Target, the DUF6438 domain-containing protein from Bacteroidota: MKPTLYILLLILFSVSACKTQEKTQDTAVKEDTTIPKETEITQQTDPTPVKESLFITMERTPCLGMCPSYVIWIYNTGRVEYEGRTFAKKEGKHTKTLSKDAMDEITNMIKEIDFFNLEDKYDAQVTDIPSCIISVNLDGKKKKILDRYEGPKTLRNLEKLIDHHVIDDELIKVEE
Starting design, a minibinder of 67 residues: QKKLSEEEYEKLKDQFYDLLYYYYDYYYEYQQQPDGPQQQQQKEELQQMEKDLKDFYQTLQRLRARQ

A model of the two together, with the target as the first chain:
């Protein structure tokens, strides 16, 4: 999407969304959905006796601007825990399970980009940008990379692939 | 004065986050540019986008407070 198209979209949203502020008015209740959202909540349980172990952790840190910040944990079983923080589209704790195809795609990209031979840190003294801190455990190897500035495009593609598979409408909010 | 339904609010919220993620994709592309006039122009465009996104976010916050 080109910047010009982006600007046009913002203009349209400002016009249609901006309205006189009114607090005393309301219409139908929204939200009180009372929609009986009987979703499952985190149960304490999952006593899976298997060898569930941490596969990936990825954190996007906050910054001085509107940086979406959140943490993702992916386990070798495909189980995901997600915690959305400031500016995150999904706020708070969520969970989902990735498909085998998604897990294979992520694993294949980790190997394809030679993740374990990348630098440990891509950084600079630049303020107001976020870091992506990604840790991978795969095939007996473990590596953690801080990617803040000039990380390779292949690493950024892996980070985006993880975001793509995790952050979508299948995330289920965990209520406590 | 026009009231937004819950569905209309959620659609605006989705549009905001689509634009916010587009902004950061463009920001990461900007980081890959060598220093020069093109990079400087991209920086200025990013600064304007950030300002517009701030205004949009504030609008969303006001709309949420009315629900």
């Amino acid at each position: 999407m080109k910047p010009t198209l982006y600007i046009l979209l913002l203009i349209l949203f400002s016009v249609s969304a901006c309205k006189t502020q009114e607090k005393t008015q309301d219409t139908a209740v929204k939200e009180d959905t009372t929609i009986p959202k009987e979703t499952e909540i985190t149960q304490q349980t999952d006593p899976t006796p298997v060898k569930e172990s941490l596969f990936i952790t990825m954190e996007r840190t906050p910054c001085l601007g509107m940086c979406p910040s959140y943490v993702i944990w992916i386990y070798n079983t495909g189980r995901v825990e997600y915690e959305g923080r400031t500016f995150a589209k999904k706020e708070g704790k969520h969970t989902k399970t990735l498909s085998k195809d998604a897990m294979d795609e992520i694993t294949n990209m980790i190997k394809e980009i030679d993740f374990f031979n990348l630098e440990d840190k891509y950084d600079a003294q630049v303020t107001d940008i976020p870091s992506c801190i990604i840790s991978v455990n795969l095939d007996g190897k473990k590596k953690k990379i801080l990617d803040r500035y000039e990380g390779p495009k292949t690493l950024r593609n892996l980070e985006k692939l993880i975001d793509h598979h995790v952050i979508d409408d299948e995330l289920i909010k965990v209520e406590e | 004065q026009k009231k937004l339904s819950e569905e209309e609010y959620e659609k605006l919220k989705d549009q905001f986050y689509d634009l916010l993620y587009y902004y950061y994709d463009y920001y990461y592309e900007y980081q890959q540019q060598p220093d020069g006039p093109q990079q400087q122009q991209q920086k200025e465009e990013l600064q304007q986008m950030e300002k517009d996104l701030k205004d949009f976010y504030q609008t969303l916050q006001r709309l949420r407070a009315r629900q």

The binder met the target with two helices. On the target, the site ran along one face of the N-terminal helix (Tyr6, Leu9, Leu10, Phe13) and across three loops: Cys63 to Pro68, Phe87 to Glu91, and Asp128 to Pro130. At its far edge lay Arg148 to Glu150, with Arg156 and Lys160 on a helix nearby. It was therefore a largely greasy surface with charged residues around it. Binder helix 1 carried a run of tyrosines across the loops, while helix 2 lay over the target's N-terminal helix and Met66. All the structures here, and every effect on binding, came from computation and not from experiment. Each step below was compared with the incumbent, the strongest design so far by prediction.

Step 1 made three mutations to the starting design: Y28H on helix 1, and D55E and F56W on helix 2. Predicted binding was unchanged, and the incumbent stayed. Binder Tyr28 had lain against target Arg156, and His28 lost that contact. Position 55 touched nothing before or after. Trp56 reached target Leu10 and Phe13, which Phe56 had not. A larger aromatic surface may have offset the loss at 28, but the combination could not show this.

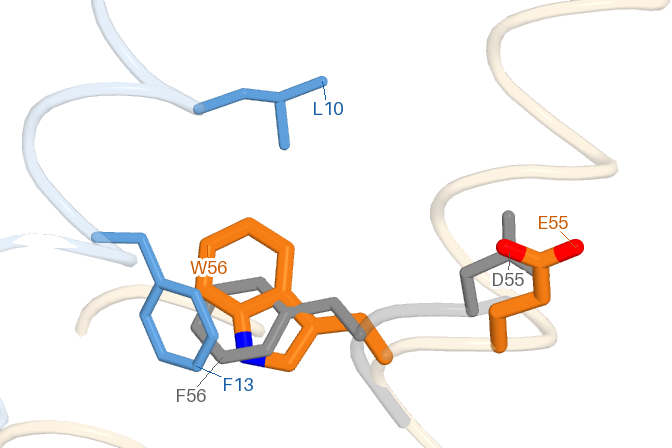
Close-up of F56W and D55E with target residues Leu10 and Phe13; the old side chain is gray, the new one orange and the target's residues blue. In every panel, a dashed line is a polar contact in that particular model; the text counts only contacts that most of the models share.

Step 2 combined L19Q and Y21G on helix 1 with L53F on helix 2. Together they were predicted to weaken binding, and the incumbent stayed. Binder Leu19 had packed against target Tyr6 and Leu10, Tyr21 against Pro68, and Leu53 had only grazed Met66. The model no longer placed the complex reliably, so the new contacts could not be read. A likely factor was the loss of nonpolar surface at 19 and 21, since glutamine is polar and glycine has no side chain to offer.

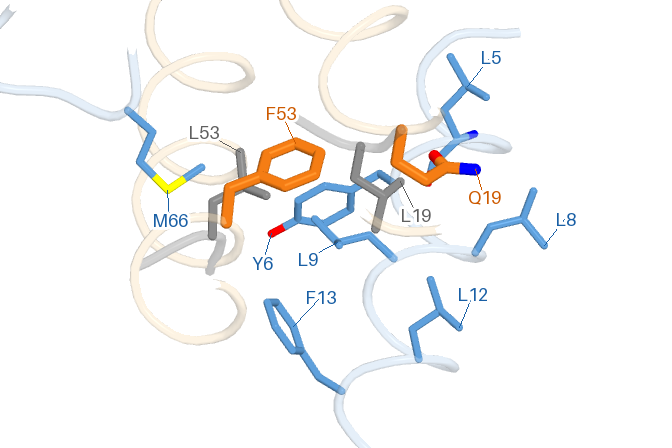
Close-up of L19Q and L53F with target residues Leu5, Tyr6, Leu8, Leu9, Leu12, Phe13 and Met66.

Step 3 brought together Y17F and Q32N on helix 1 and F56W on helix 2. Predicted binding was improved, and this design became the incumbent. Phe17 kept all the contacts of Tyr17, with target Phe87, Ala88 and Lys89, so the hydroxyl was not needed for them. Asn32 kept the side-chain hydrogen bond to the backbone of target Gly151. Trp56 packed on Phe13. The binder also shifted, and the salt bridge to target Lys89 passed from binder Asp14 to Asp18. Added aromatic contact at 56 may have helped, but the three mutations could not be separated.

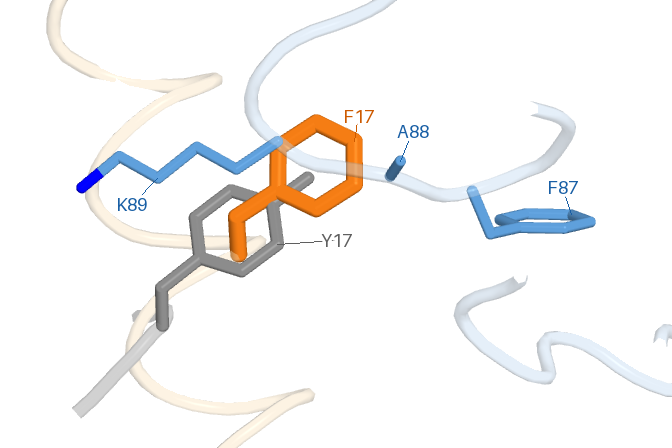
Close-up of Y17F with target residues Phe87, Ala88 and Lys89.

Step 4 tried F16W and L20F on helix 1 with D52I on helix 2. The trio was predicted to weaken binding, so the incumbent was kept. Trp16 gained ground, touching target Pro68 and Phe87 as well as Met66, whereas Phe20 kept Pro68 but lost Phe87. Binder Asp52 had hydrogen-bonded to target Tyr6 and packed on Leu10; Ile52 did neither. Isoleucine's side chain cannot hydrogen-bond, which probably contributed.

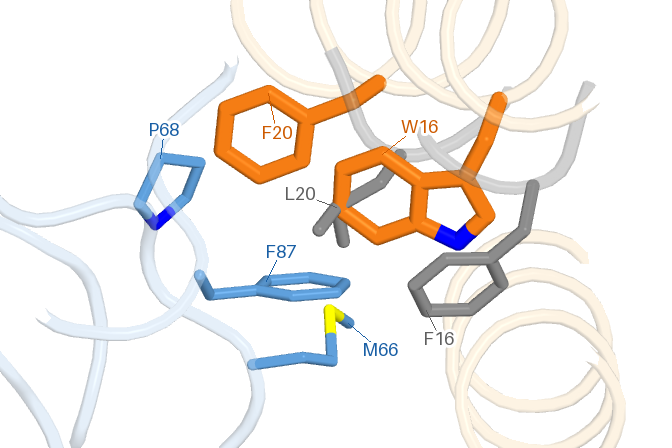
Close-up of L20F and F16W with target residues Met66, Pro68 and Phe87.

Step 5 was a single mutation, Q31Y, near the end of helix 1. It was predicted to weaken binding, and the incumbent stayed. Binder Gln31 had packed on target Tyr149 and hydrogen-bonded to Arg156 and to the backbone of Glu150. Tyr31 exchanged all of that for packing on Ile129, and the binder shifted. In this setting, the lost polar contacts probably cost more than the new aromatic one returned.

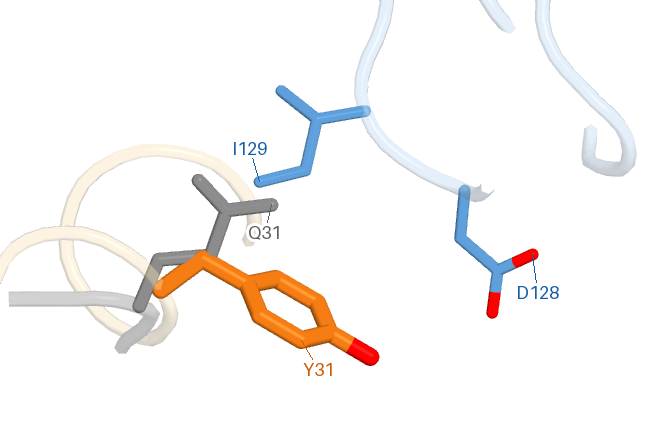
Close-up of Q31Y, with the old binder laid onto the new pose, and target residues Asp128 and Ile129.

Step 6 was also a single mutation, L53K, in the middle of helix 2. Predicted binding was greatly reduced, and the incumbent stayed. Lys53 actually made firmer contact with target Met66 than Leu53 had, and no contact was lost elsewhere. The contact list therefore does not explain the result. One inference is that a positive charge was poorly suited to this greasy spot.

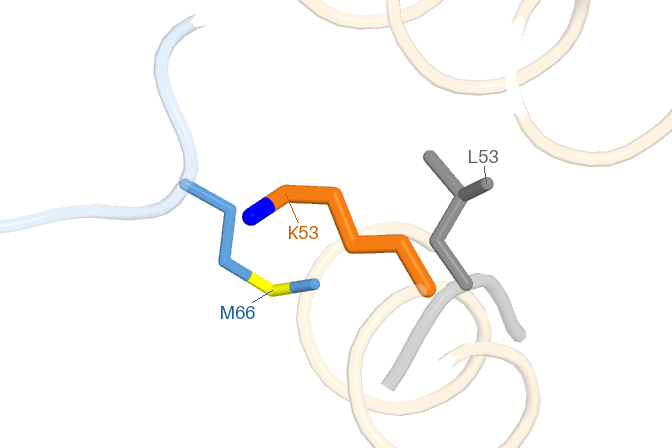
Close-up of L53K with target residue Met66.

Step 7 joined L19I and N32L on helix 1 with L63T on helix 2. Predicted binding was reduced, and the incumbent was retained. Ile19 still touched target Leu9 but lost Tyr6. Leu32 packed on Glu150 but gave up the hydrogen bond to the backbone of Gly151, as a hydrocarbon side chain must. Position 63 touched nothing in either form. The shifted binder also lost the hydrogen bond between its Asp52 and target Tyr6.

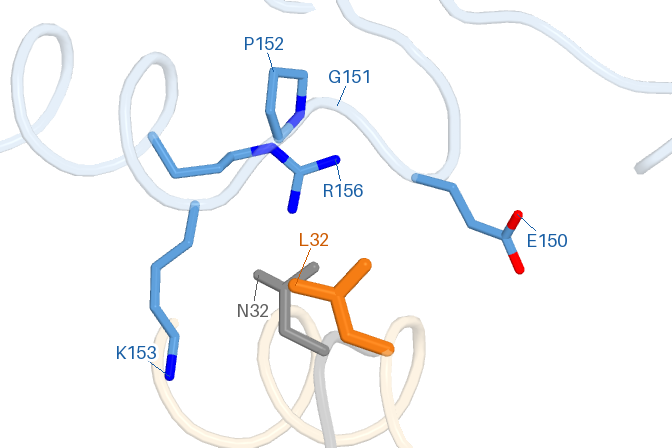
Close-up of N32L with target residues Glu150, Gly151, Pro152, Lys153 and Arg156.

Step 8 put F17Y on helix 1 together with M49E and K54M on helix 2. The set was predicted to weaken binding severely, and the incumbent stayed. Tyr17 touched the same three target residues as Phe17, and Met54 stayed on Met66. The clearest change was at 49, where Met49 had packed on target Tyr6. Glu49 instead hydrogen-bonded to the backbone of Thr4 and lay against Ile7. A charged group beside nonpolar Ile7 may have been costly, though the blame cannot be assigned to one mutation.

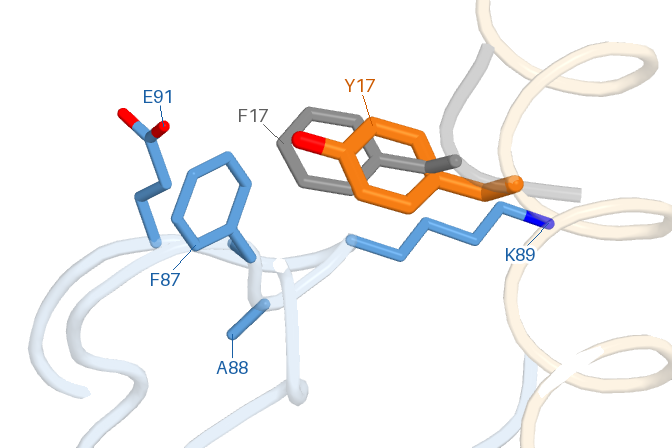
Close-up of F17Y with target residues Phe87, Ala88, Lys89 and Glu91.

Step 9 tested D55E alone, on helix 2. Predicted binding was unchanged, and the incumbent stayed. Neither acid touched the target, and both carry the same charge, so a neutral result was unsurprising even though the binder shifted a little in the model.

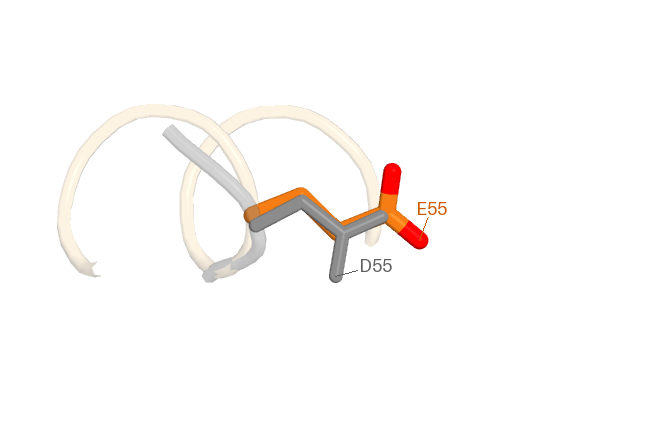
Close-up of D55E; no target residue is close enough to be drawn.

Step 10 made three mutations on helix 2: D52P, Y57Q and R62S. Together they were predicted to weaken binding by a wide margin, and the incumbent was kept. Pro52 lost Asp52's hydrogen bond to target Tyr6 and its packing on Leu10, touching Ile11 instead. Gln57 still reached Met66 and Phe87, but without an aromatic ring. Position 62 made no contact. Proline commonly disrupts helices, so D52P was a plausible, though unproven, main cause.

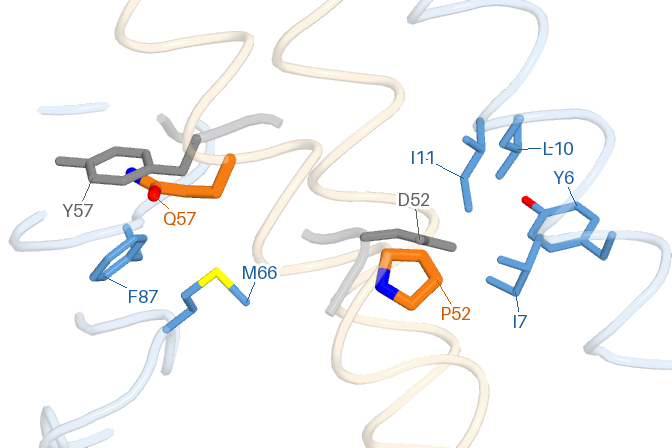
Close-up of Y57Q and D52P with target residues Tyr6, Ile7, Leu10, Ile11, Met66 and Phe87.

Step 11 paired E7R on helix 1 with L53I and W56K on helix 2. Predicted binding was unchanged, so the incumbent stayed. Arg7, like Glu7, touched nothing. Ile53 packed on target Met66 more firmly than Leu53, while Lys56 lost Trp56's contact with Phe13. Several contacts with Tyr6 disappeared too, and the contacts do not explain why this cost nothing overall. The result did caution against treating Trp56 as indispensable.

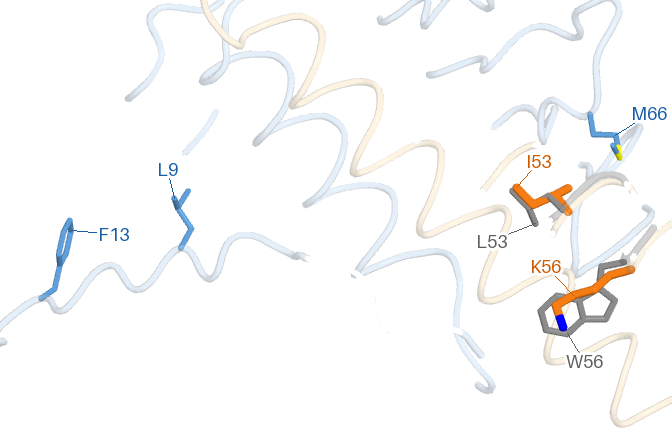
Close-up of W56K and L53I with target residues Leu9, Phe13 and Met66.

Step 12 altered three positions on helix 1: Y22L, D25Q and E29A. The combination was predicted to weaken binding, and the incumbent stayed. Binder Tyr22 had hydrogen-bonded to the backbone of target Lys2 and packed on Leu5, while Leu22 held neither. Asp25 and Glu29 had only grazed Lys160. Losing the tyrosine's ring and hydroxyl probably mattered, and removing two negative charges near a lysine may have added to it.

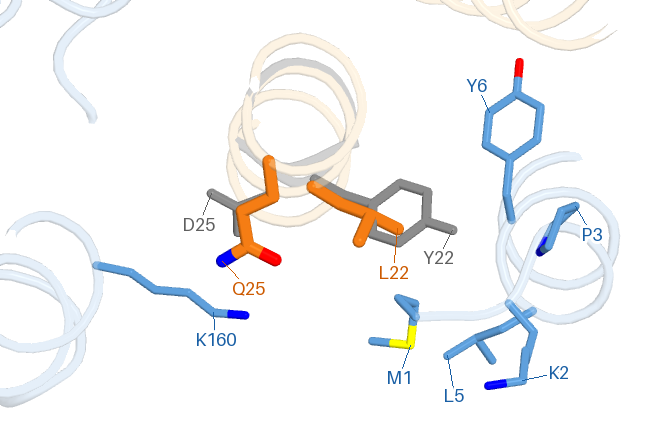
Close-up of Y22L and D25Q with target residues Met1, Lys2, Pro3, Leu5, Tyr6 and Lys160.

Step 13 introduced Q15N, F17N and E29F, all on helix 1. Predicted binding was greatly reduced, and the incumbent stayed. The model gave no trustworthy placement, so only the old contacts could be discussed. Gln15 had grazed target Leu12, Glu29 had grazed Lys160, and Phe17 had packed on Phe87, Ala88 and Lys89. Asparagine, small and polar, was probably a poor substitute for that aromatic ring.

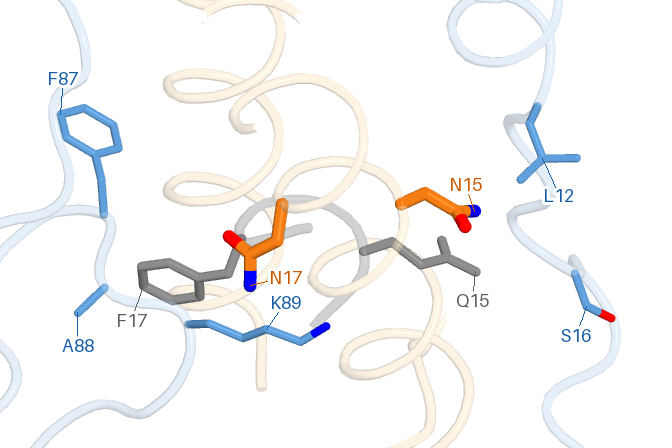
Close-up of F17N and Q15N with target residues Leu12, Ser16, Phe87, Ala88 and Lys89.

Step 14 combined E10K and Q31Y on helix 1 with K54M on helix 2. Binding was predicted to strengthen, and the design became the incumbent. Lys10 formed a salt bridge with target Asp169, where Glu10 had touched nothing. Tyr31 hydrogen-bonded to Asp128 and packed on it and on Ile129. Met54 kept Met66 and added Phe87. Opposite charges at 10 and nonpolar contact at 54 offered reasonable explanations. Q31Y alone had weakened predicted binding in step 5, so its value here seemed to depend on its partners.

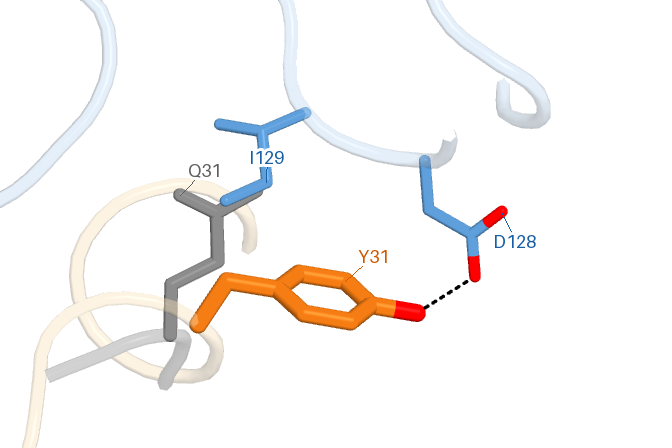
Close-up of Q31Y, with the old binder laid onto the new pose, and target residues Asp128 and Ile129.

Step 15 was the single mutation E50Q on helix 2. It was predicted to weaken binding, and the incumbent stayed. Glu50 had barely met target Gly65 and Met66, and Gln50 barely met Met66 alone. The larger losses lay elsewhere: the salt bridge from binder Lys10 to Asp169, and the hydrogen bond from Tyr23 to the backbone of Met66. The negative charge at 50 may have mattered, but the local contacts do not show how.

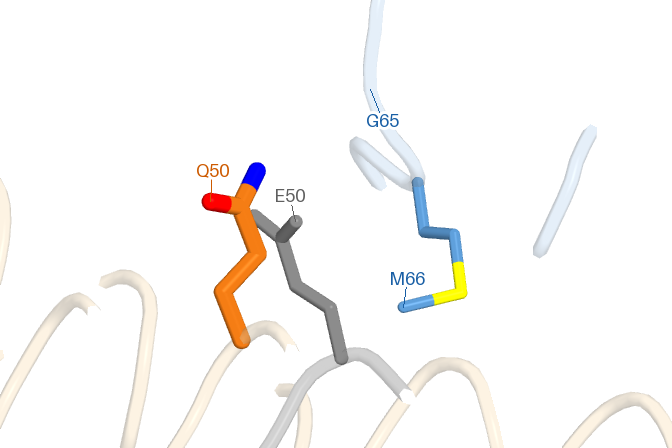
Close-up of E50Q with target residues Gly65 and Met66.

Step 16 was the single mutation N32Q, at the end of helix 1. Predicted binding was improved, and Gln32 entered the incumbent. The side chain of Asn32 had hydrogen-bonded to the backbone of target Glu150. That of Gln32 bonded to the backbone of both Arg148 and Glu150, and the residue's own backbone bonded to Tyr149. Glutamine carries the same amide on a longer chain, which probably gave it the extra reach.

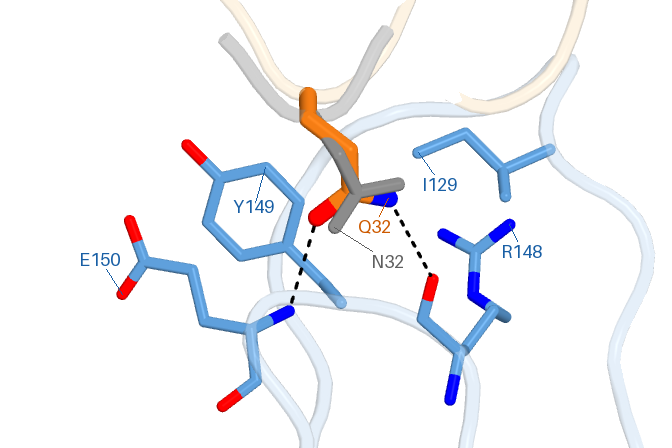
Close-up of N32Q with target residues Ile129, Arg148, Tyr149 and Glu150.

Step 17 made three mutations on helix 1: Y24E, E29K and Y31D. Predicted binding was reduced severely, and the incumbent stayed. Tyr24 had packed on target Cys67, Pro68 and Pro130, and Tyr31 had held Asp128 and Ile129; Glu29 had touched nothing. The modelled complex lost any dependable arrangement. Two aromatic rings had gone, and Asp31 would have brought a negative charge towards Asp128, an unfavorable pairing.

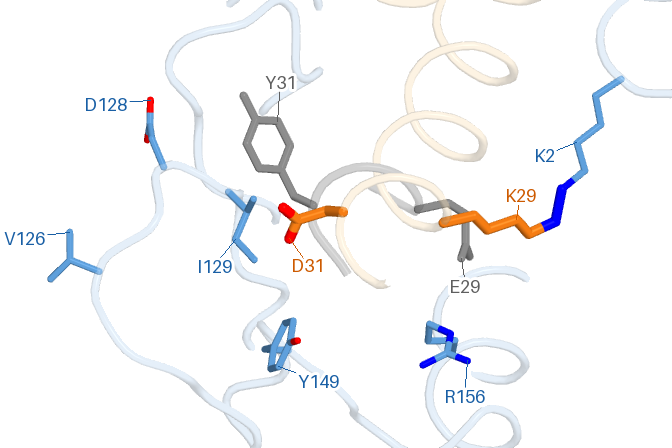
Close-up of Y31D and E29K with target residues Lys2, Val126, Asp128, Ile129, Tyr149 and Arg156.

Step 18 joined Q1I and K2L, in the loop before helix 1, with E50K on helix 2. The trio was predicted to weaken binding by a large margin, and the incumbent stayed. Gln1 and Lys2 had only brushed target Glu22, and their replacements missed it. Lys50 came near Asp128, yet this possible attraction brought no predicted benefit. Hydrogen bonds from binder Lys13 and Tyr23 to the target's backbone were lost as well. With E50Q also unfavorable, the results hinted that glutamate suited position 50, for reasons the contacts leave open.

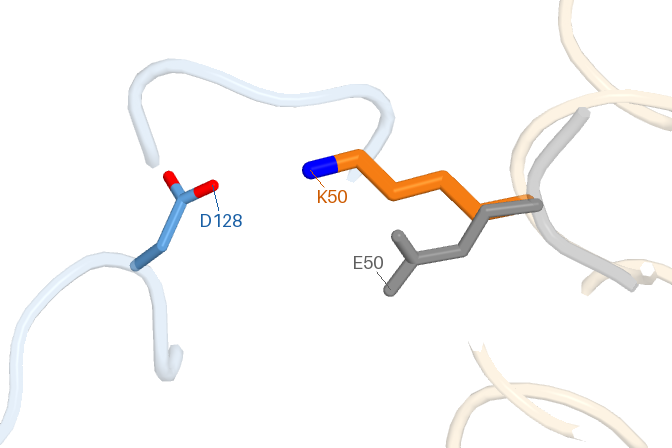
Close-up of E50K, with the old binder laid onto the new pose, and target residue Asp128.

The overall best was thus the design from step 16, which differed from the start by E10K, Y17F, Q31Y, K54M and F56W. Its predicted binding was far stronger than that of the starting design.

Final design: QKKLSEEEYKKLKDQFFDLLYYYYDYYYEYYQQPDGPQQQQQKEELQQMEKDLMDWYQTLQRLRARQ

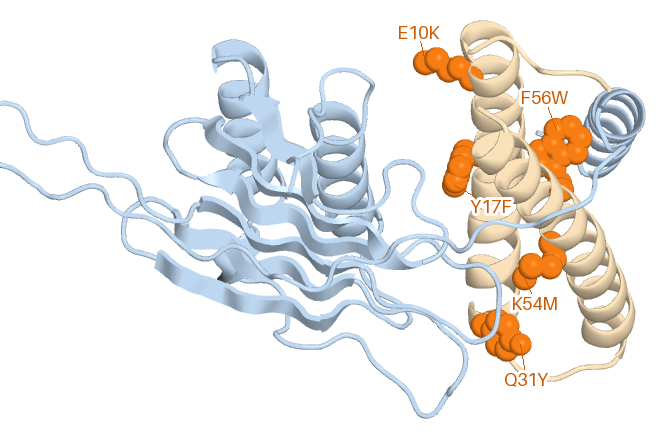
The whole final complex, with the target pale blue, the binder pale orange, and the side chains that differ from the start shown as orange spheres.

What this target wanted, as far as the predictions go, was a greasy, aromatic-rich face with polar groups at its edges. On helix 1, they favored an aromatic residue at 17 against target Phe87, Ala88 and Lys89, with phenylalanine sufficient for those contacts. Leucine at 19 suited Tyr6, Leu9 and Leu10, and tyrosines at 22 and 24 suited the N-terminal helix and the Pro68 and Pro130 loops. These preferences rest on combined mutations, so they remain tentative. Tyr27, never varied, made many contacts around Gly65 and Asp128 and would be a sensible residue to keep.

At 32, the evidence was cleaner: glutamine was favored over asparagine for reaching the target's backbone from Arg148 to Glu150. Tyrosine at 31 looked useful only in the right company. Around the rim, Lys10 could pair with Asp169, and Asp14 with Lys89.

On helix 2, the predictions favored a nonpolar, uncharged residue at 53, where lysine alone was very costly, and supported methionine at 49 and 54 and aspartate at 52, again less certainly. Glutamate at 50 was worth keeping. Position 55 tolerated a change of acid, and Trp56 offered contact with Phe13 without proving essential. The main things to avoid were charge within the greasy center, proline inside helix 2, and negative charge facing Asp128.